The target was the SH2 domain of human tyrosine-protein kinase Fes/Fps.

Target sequence: WYHGAIPRAEVAELLVHSGDFLVRESQGKQEYVLSVLWDGLPRHFIIQSLDNLYRLEGEGFPSIPLLIDHLLSTQQPLTKKSGVVLHRAV

Starting antibody Fv, with heavy (HC) and light (LC) chains each numbered sequentially: VH: QVQLQESGAGLVKPSETLSLTCGVAGGSMSNYIWSWIRQPPGKGLEWIGEIYTSGRTNYNPSLKSRVTISVDTSKSQFSLKLSSVTAADTAVYYCARGDALRESSGIVDYWGQGTLVTVSS VL: DIQMTQSPSILSASVGDRVTITCRASQSIEDLLAWYQQKPGKAPTLVIYDANRLHSGVPSRFSGTESGTEFTLTISSLQPDDFATYYCQQAYSLPYTFGQGTKLEIK

The two are predicted to dock like this:
């Protein structure tokens, strides 16, 4: 599910169903981005990296794969406000 | 609804330090990015810098040597210090909020009302 | 630094007109662009984010488009409340930068 530094426009072509997701590196900021299709619109979340932990809104994980596994296994929203849930790696 | 209010001295002497505080009311500071943006009278906008609640900062390279932004989450405040000011630093200073969880975190979704700081002898 | 160039600098128009303001980036910024409205003596307010997304509470007569490095803000039927200065801003890379502004005035 990691696609390197692909642009935002290319992501829109790859995500087909609600909850389809991928991880990429932002082109302008060199940060990891979790991109998810939800309600017909691509949503792009910065994966925060601080003190060797990776997080969105909740608890931090020592790696991005562990963060993704947690979100997939628990089906918790990525953020409370968005309600977005991961379903399928692209 | 979040409210942002700038405070600090409106008149600063050349070579001294400009110091402002932004009070944040009506919401949590977590998961947002907090920024300072200025506008000289009758001119456009200049991004000064930003801070996360973790204390991580990014500064405009044009100002980096003179700028310090700090956050105090226990007081729901963040601050700006700009050292060695000149007349060119006269501007309206805005505190601002962006959504730290979005890739477009630098886009401001809420602005304070602004405060004029004049640098004069 | 990415330069943002707006045109026109001043636009005179009448209520009911369709108006378009243009912003050009000096390099690719993807769709990471915002439009702000600022009235005299007031703080800016967000109108459009991510090039074409309408901010909550903004009237549907406002819209944004992009083509390469050119971005447009369109007001389909100008209202009295819309006379203001408009700024574009890139949020693609640090430092974030603004266009010089477009003043929309009553004709």
């Amino acid at each position: 599910w990691y696609h390197g530094a692909i642009p935002r426009a290319e992501v829109a072509e790859l995500l087909v169903h609600s909850g389809d997701f991928l991880v990429r590196e932002s082109q302008g900021k060199q940060e990891y981005v979790l991109s998810v299709l939800w309600d017909g619109l691509p949503r792009h979340f910065i994966i925060q990296s601080l003190d060797n932990l990776y997080r969105l809104e909740g608890e931090g994980f020592p790696s991005i794969p562990l963060l993704i596994d947690h979100l997939l296994s628990t089906q918790q929203p990525l953020t409370k406000k968005s309600g977005v849930v991961l379903h399928r790696a692209v | 609804q979040v409210q942002l209010q700038e405070s600090g001295a409106g008149l600063v002497k050349p070579s001294e330090t400009l110091s402002l505080t932004c009070g944040v009311a009506g919401g949590s500071m977590s998961n947002y990015i907090w920024s300072w943006i200025r506008q000289p009278p009758g001119k456009g906008l200049e991004w000064i810098g930003e801070i996360y609640t973790s204390g991580r900062t990014n500064y405009n390279p044009s100002l980096k040597s003179r700028v310090t932004i700090s956050v105090d989450t226990s007081k729901s405040q963040f601050s700006l210090k700009l050292s060695s000011v000149t007349a060119a630093d006269t501007a309206v200073y805005y505190c601002a909020r962006g959504d730290a969880l979005r890739e477009s975190s630098g886009i401001v979704d809420y602005w304070g009302q602004g405060t004029l700081v004049t640098v004069s002898s | 630094d990415i330069q943002m160039t707006q045109s026109p600098s001043i636009l005179s128009a009448s209520v009911g007109d369709r108006v378009t303001i243009t912003c050009r980036a000096s390099q690719s910024i993807e769709d990471l662009l915002a439009w702000y409205q600022q009235k005299p003596g007031k703080a800016p307010t967000l109108v459009i984010y991510d090039a074409n997304r309408l901010h909550s509470g903004v009237p549907s007569r406002f819209s944004g488009t992009e083509s390469g490095t050119e971005f447009t803000l369109t007001i389909s039927s100008l209202q009295p409340d819309d006379f203001a200065t408009y700024y574009c801003q890139q949020a693609y890379s640090l430092p974030y930068t603004f266009g010089q502004g477009t003043k929309l005035e009553i004709k």

All structures and binding outcomes below were computed, and none was measured.

## Variant 1

Relative to the starting sequence, HC S105D with LC L32Q and S93N made a poorer predicted binder. LC Q32 still lay against target R8 and added a hydrogen bond to target K29, while LC N93 bonded to the backbone of target G28. HC D105, like the serine, only grazed target K29, which lost its hydrogen bond with LC Y96. No single cause stood out.

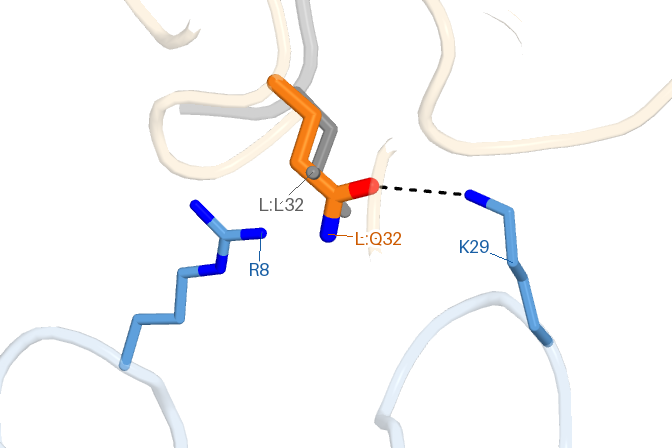
LC L32Q near target R8 and K29, with the old side chain gray, the new one orange and target residues blue. Dashes in these pictures mark polar contacts in a single prediction; the text goes by what most predictions agree on, which may be fewer bonds.

## Variant 2

Given HC R102L, the binder was predicted to bind better. The CDR-H3 arginine had only brushed target H44 and I46, whereas leucine packed against target F45, and neighboring HC E103 gained a hydrogen bond to target S26. A nonpolar side chain probably suited the aromatic ring better. This became the parent sequence.

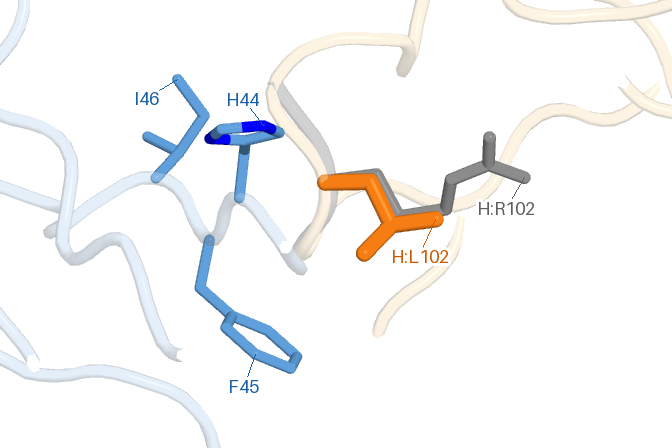
HC R102L beside target H44, F45 and I46.

## Variant 3

In summary, HC N31E and E103T were a large predicted setback. HC E103 had formed salt bridges with target R8 and R24; the shorter, neutral threonine lost both, though it hydrogen-bonded to R8. HC E31 replaced a hydrogen bond to target E57 with a close approach of like charges. Either change could have hurt.

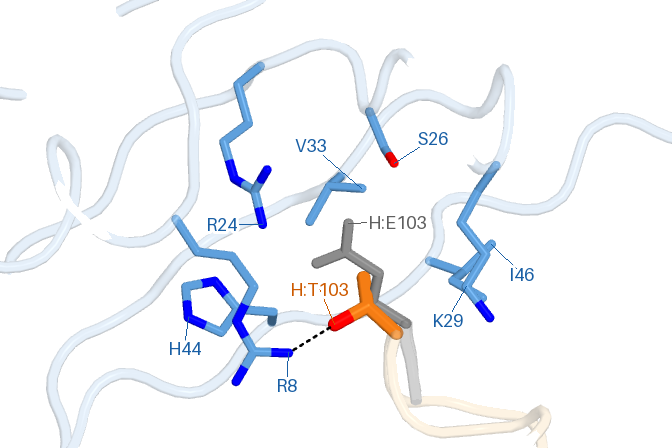
HC E103T among target R8, R24, S26 and H44.

## Variant 4

Against the target, the LC Y92F variant was predicted to perform on par with the parent sequence. Phenylalanine preserved the packing against target Q27 and G28 and the backbone hydrogen bond to target K29, suggesting that the hydroxyl was dispensable. The parent sequence stayed unchanged.

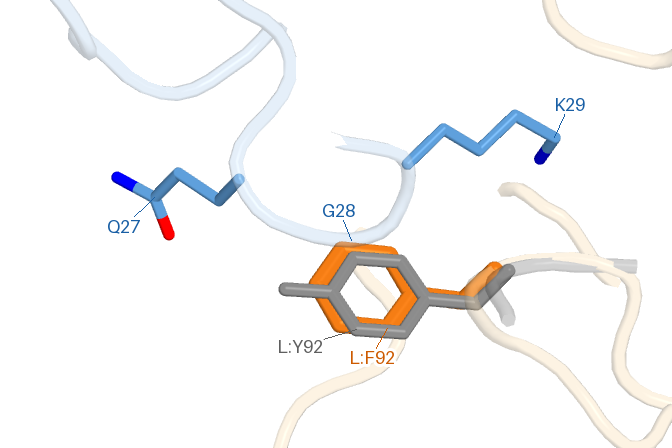
LC Y92F beside target Q27, G28 and K29.

## Variant 5

The computed outcome for HC I107T with LC Y92F, compared with the parent sequence, was a gain. LC F92 again kept the tyrosine's contacts. Its neutrality alone pointed to HC I107T or the combination, but HC position 107 had no stable target contact before or after, leaving the gain unexplained. Both mutations were carried forward.

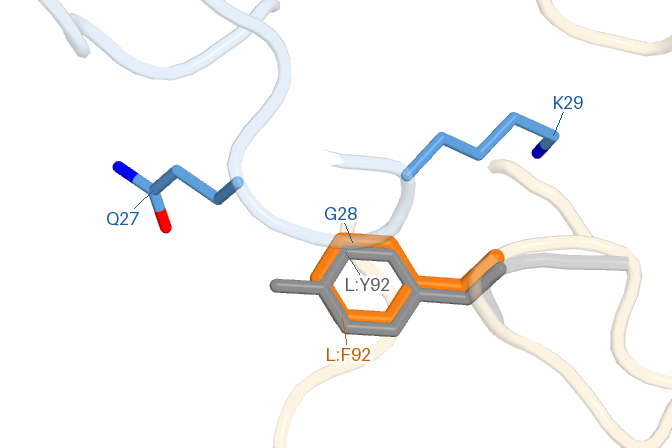
LC Y92F with target Q27, G28 and K29.

## Variant 6

Applied to the parent sequence, LC L32Y, R53W and Y96D strongly disfavored predicted binding. The new aromatic rings added packing, LC Y32 with target K29 and LC W53 with target P42. However, LC D96 lost the tyrosine's contact with target K29, and the HC lost backbone hydrogen bonds to target K29 and Q48 and a salt bridge to target E31. The added bulk apparently did not compensate.

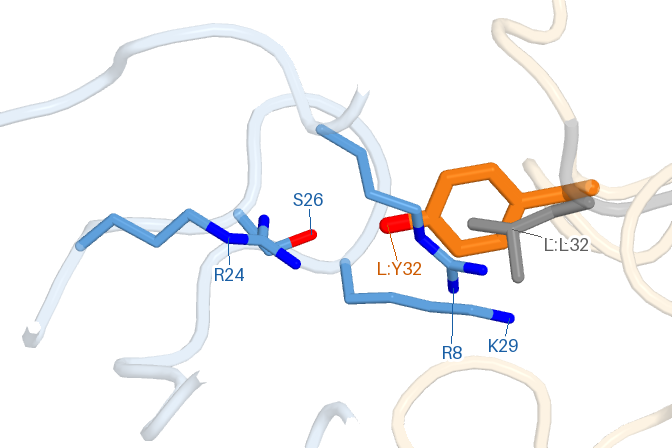
LC L32Y near target R8, R24, S26 and K29.

## Variant 7

Relative to the parent sequence, HC S54D and V108F with LC H55Q and A91V made an equivalent predicted binder. HC D54 made fuller contact with target L50, while LC positions 91 and 92 lost their backbone hydrogen bonds to target K29. The other two mutated sites had no consistent target contact. Nothing was retained.

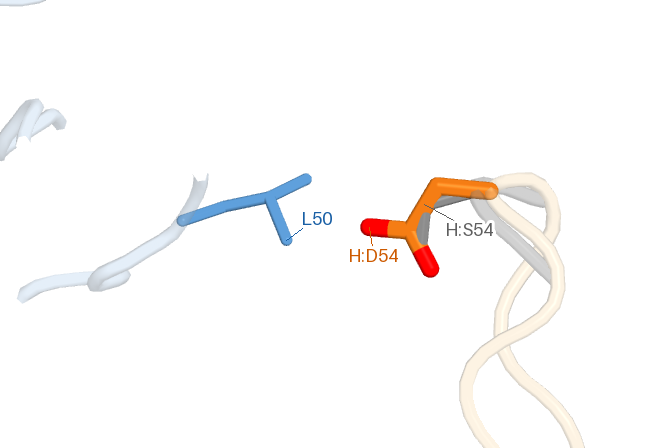
HC S54D beside target L50.

## Variant 8

With HC L101T and E103Y plus LC D31Y and R53V, the binder was expected to bind far worse. HC Y103 occupied the glutamate's site and kept its backbone hydrogen bonds, but could not replace the salt bridges to target R8 and R24. LC Y31 removed another bridge to R8. The smaller HC T101 and LC V53 lost contact with target E57 and L41, respectively. Lost charge pairing seemed the likeliest cause, though it was not isolated.

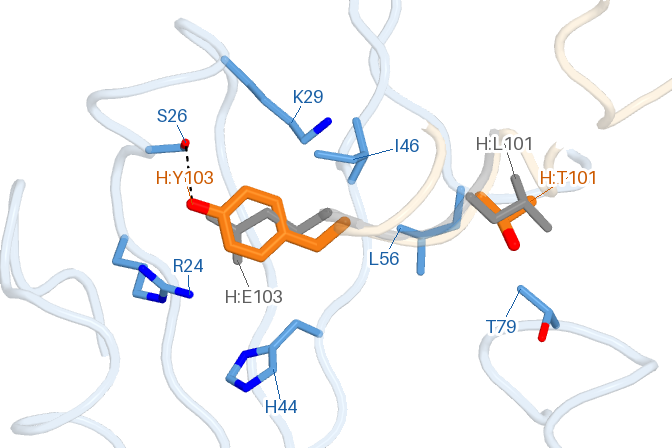
HC E103Y and L101T among target R24, S26, H44, I46 and T79.

## Variant 9

Taken together, HC L101N, L102E and T107I with LC F92Y were a predicted setback. HC N101 kept the backbone pairing with target I46 and bonded to target Q48, but stopped packing against target E57. HC E102 traded contact with target F45 for a salt bridge to target R43. Polar contacts may have been poor substitutes for leucine packing, although this variant also undid both mutations from variant 5.

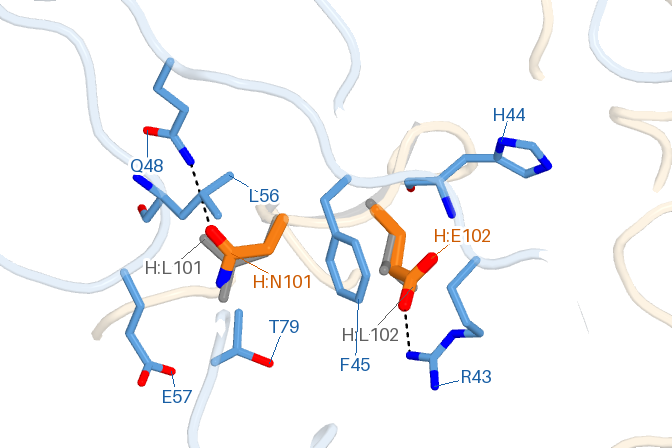
HC L101N and L102E near target R43, F45, Q48 and E57.

## Variant 10

The LC L94Y variant performed about as well as the parent sequence in the predictions. Tyrosine reached target K29, which leucine had not, and LC Y96 gained a hydrogen bond to that lysine. Backbone bonds to it from HC E103, LC A91 and LC F92 disappeared, perhaps cancelling the benefit. The parent sequence stood.

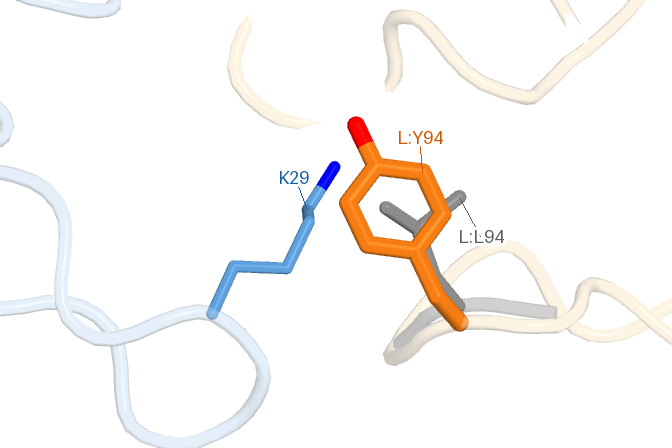
LC L94Y beside target K29.

## Variant 11

For HC L101M and E103L with LC F92T, the predicted outcome was a large loss against the parent sequence. The binder could not be placed reliably, so its new contacts were unknown. Leucine at HC position 103 could not have formed the glutamate's salt bridges with target R8 and R24, a plausible cause, but the other mutations also altered interface residues.

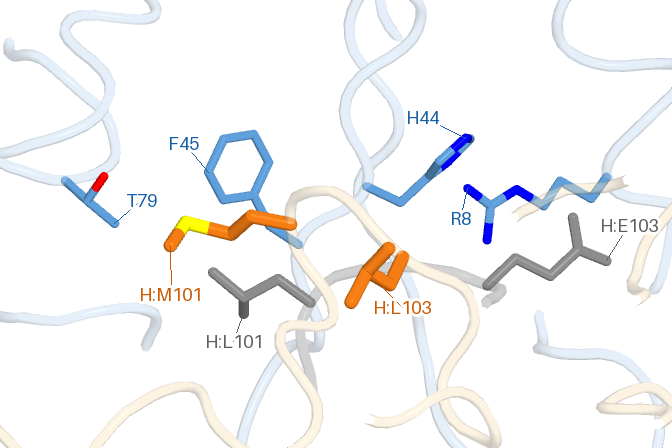
HC L101M and E103L near target R8, H44, F45 and T79, with the old binder superimposed on the new pose.

## Variant 12

Introduced into the parent sequence, LC D50Q disfavored modelled binding. Aspartate had formed a salt bridge with target R8, whereas neutral glutamine only skimmed target R8, P42 and H44. LC E30 picked up a bridge to R8 without rescuing the result. This single mutation suggested that the placement of negative charge around that arginine mattered.

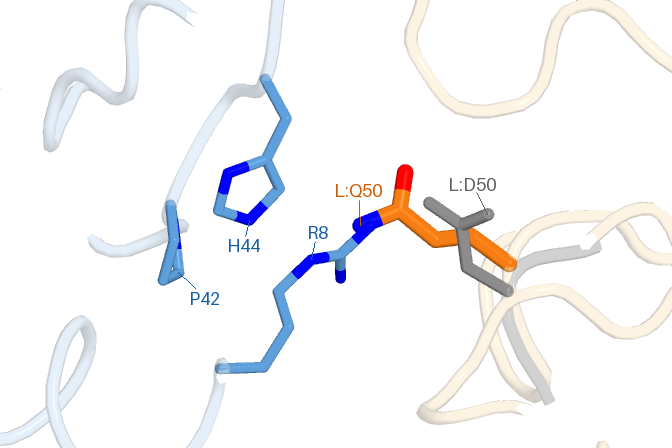
LC D50Q near target R8, P42 and H44.

## Variant 13

Compared with the parent sequence, HC S104N with LC R53Q, A91V and S93A gave an equivalent predicted binder. LC Q53 still touched target L41, LC V91 kept the backbone bond to target K29, and LC A93 still rested against target G28. HC position 104 remained without a lasting contact. These sites appeared tolerant, but the mutations were not kept.

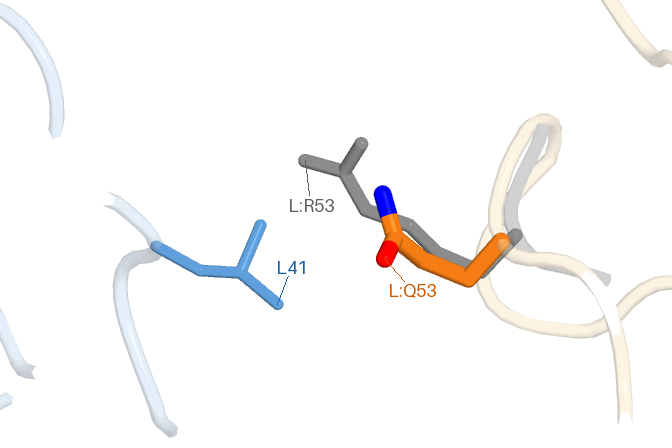
LC R53Q beside target L41.

## Variant 14

Given HC S30D, the binder was predicted to bind no differently. Neither serine nor aspartate at this CDR-H1 position engaged the target consistently, and no other contacts changed. The parent sequence was retained.

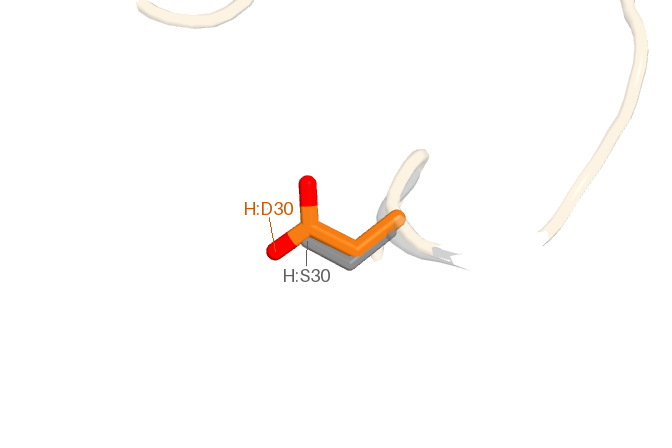
HC S30D, with no target residue close enough to be drawn.

## Variant 15

HC Y52H with LC E30L and L32D amounted to a large predicted setback. HC H52 gained a hydrogen bond to target Q48, and LC D32 swapped packing against target R8 for a salt bridge. Meanwhile, LC L30 lost the glutamate's contact with target P7 and its bond to the R8 backbone, and HC L101 shifted from target E57 and T79 to Q48 and L56. These disturbances may have outweighed the new polar contacts.

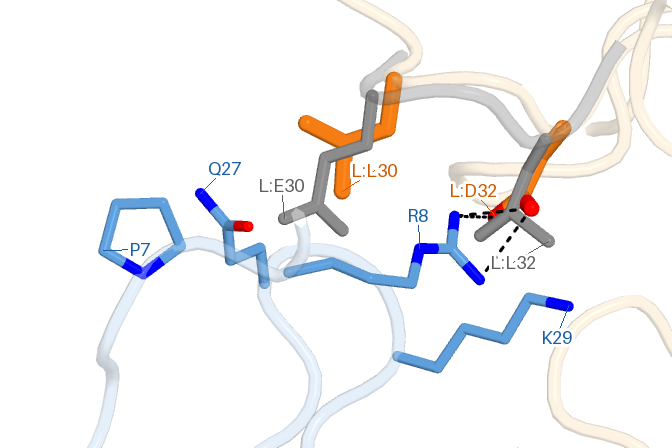
LC E30L and L32D near target P7, R8, Q27 and K29.

## Variant 16

The variant carrying HC Y32E with LC R53Q, A91V and L94Y was computed to perform on par with the parent sequence. LC Y94 again met target K29 as backbone bonds to that lysine fell away, including the one from LC position 91. LC Q53 maintained contact with target L41, and HC E32 found no stable partner. None was adopted.

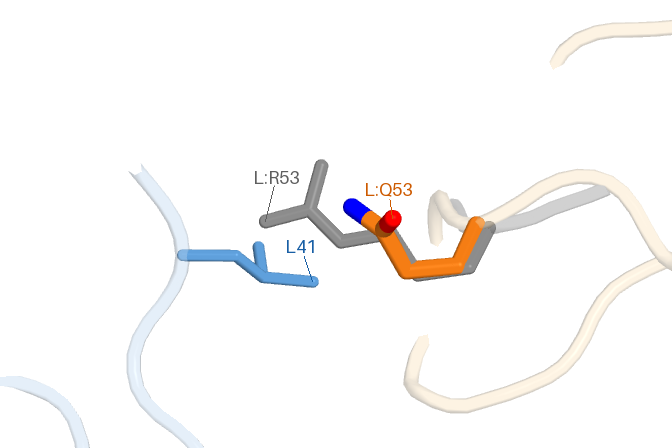
LC R53Q next to target L41.

## Variant 17

The predicted outcome for HC S30D and S54D with LC R53L and L94Y was a slight gain over the parent sequence. HC D54 settled against target L50 and LC Y94 against target K29, while LC L53 loosened contact with target L41 and HC D30 stayed unengaged. Only LC R53L had not already appeared in a neutral variant, but the contacts did not single it out. All four entered the parent sequence.

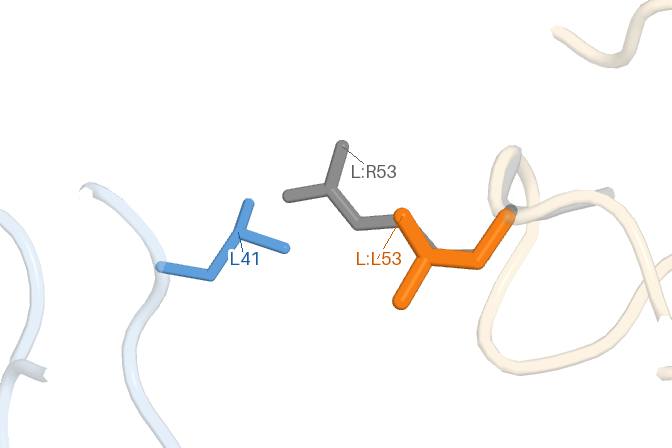
LC R53L beside target L41.

## Variant 18

Applied to the new parent sequence, HC A100S and LC D31Y strongly disfavored predicted binding. HC S100 preserved the backbone hydrogen bond to target Q48. LC Y31 lost the aspartate's salt bridge and packing with target R8 and merely brushed target A9; LC E30 and L32 also stopped packing against R8. Disruption around this arginine was the more probable explanation.

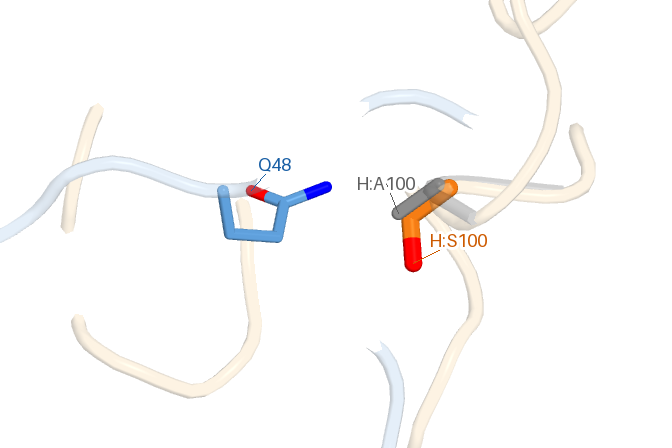
HC A100S beside target Q48.

## Variant 19

Relative to the parent sequence, HC S104N, S105K and V108F made a slightly better predicted binder. HC S105 had hardly reached target K29, whereas the longer lysine lay against it and formed a salt bridge with target E31. Backbone bonds from LC A91 and F92 to target K29 returned, although two HC hydrogen bonds to target Q48 were lost. HC N104 and F108 made no stable contacts, so the lysine was a plausible but unproven contributor. All three were kept.

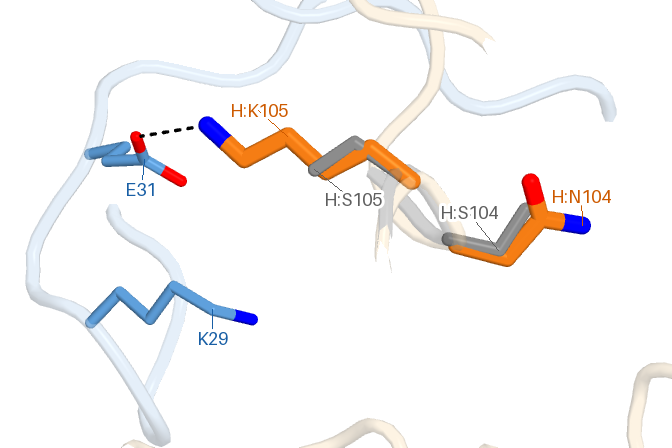
HC S105K and S104N near target K29 and E31.

## Final sequence

Variant 19 was the best design overall and was predicted to bind far better than the start. It carried HC S30D, S54D, R102L, S104N, S105K, I107T and V108F, with LC R53L, Y92F and L94Y.

Final sequence: VH: QVQLQESGAGLVKPSETLSLTCGVAGGSMDNYIWSWIRQPPGKGLEWIGEIYTDGRTNYNPSLKSRVTISVDTSKSQFSLKLSSVTAADTAVYYCARGDALLENKGTFDYWGQGTLVTVSS VL: DIQMTQSPSILSASVGDRVTITCRASQSIEDLLAWYQQKPGKAPTLVIYDANLLHSGVPSRFSGTESGTEFTLTISSLQPDDFATYYCQQAFSYPYTFGQGTKLEIK

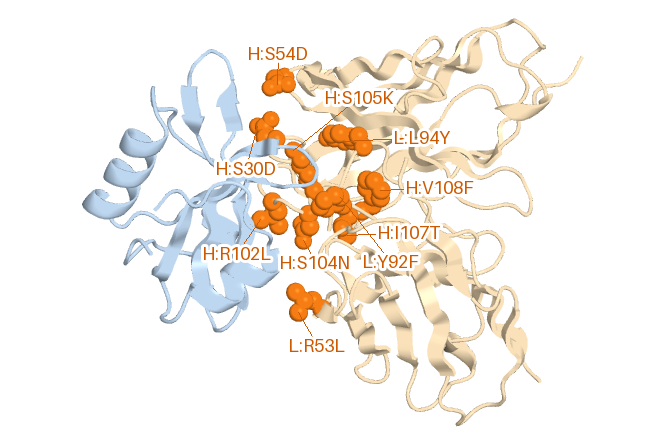
The final complex, with the target pale blue, the binder pale orange and side chains that differ from the start as orange spheres.

## What the predictions favored

The predictions favored acidic side chains around target R8 and R24: HC E103 bridging both arginines, and LC D31 and D50 pairing with R8, supported by packing from LC E30 and L32. Every variant that removed one of those three bridging acids fared worse, although only LC D50 was tested alone.

In CDR-H3, they favored backbone pairing with target H44 and I46, plus leucines at HC 101, against target E57 and T79, and HC 102, against target F45. Threonine at HC 107 seemed helpful for unclear reasons, and lysine at HC 105 plausibly suited target E31. The target loop from Q27 to K29 accommodated aromatic rings at LC 92, 94 and 96.

The predictions argued against replacing the bridging acids with neutral residues, whether small or bulky. More tentatively, they argued against making the two CDR-H3 leucines polar or placing an acid beside target E57. Extra contacts did not reliably improve predicted binding when established ones were lost in exchange.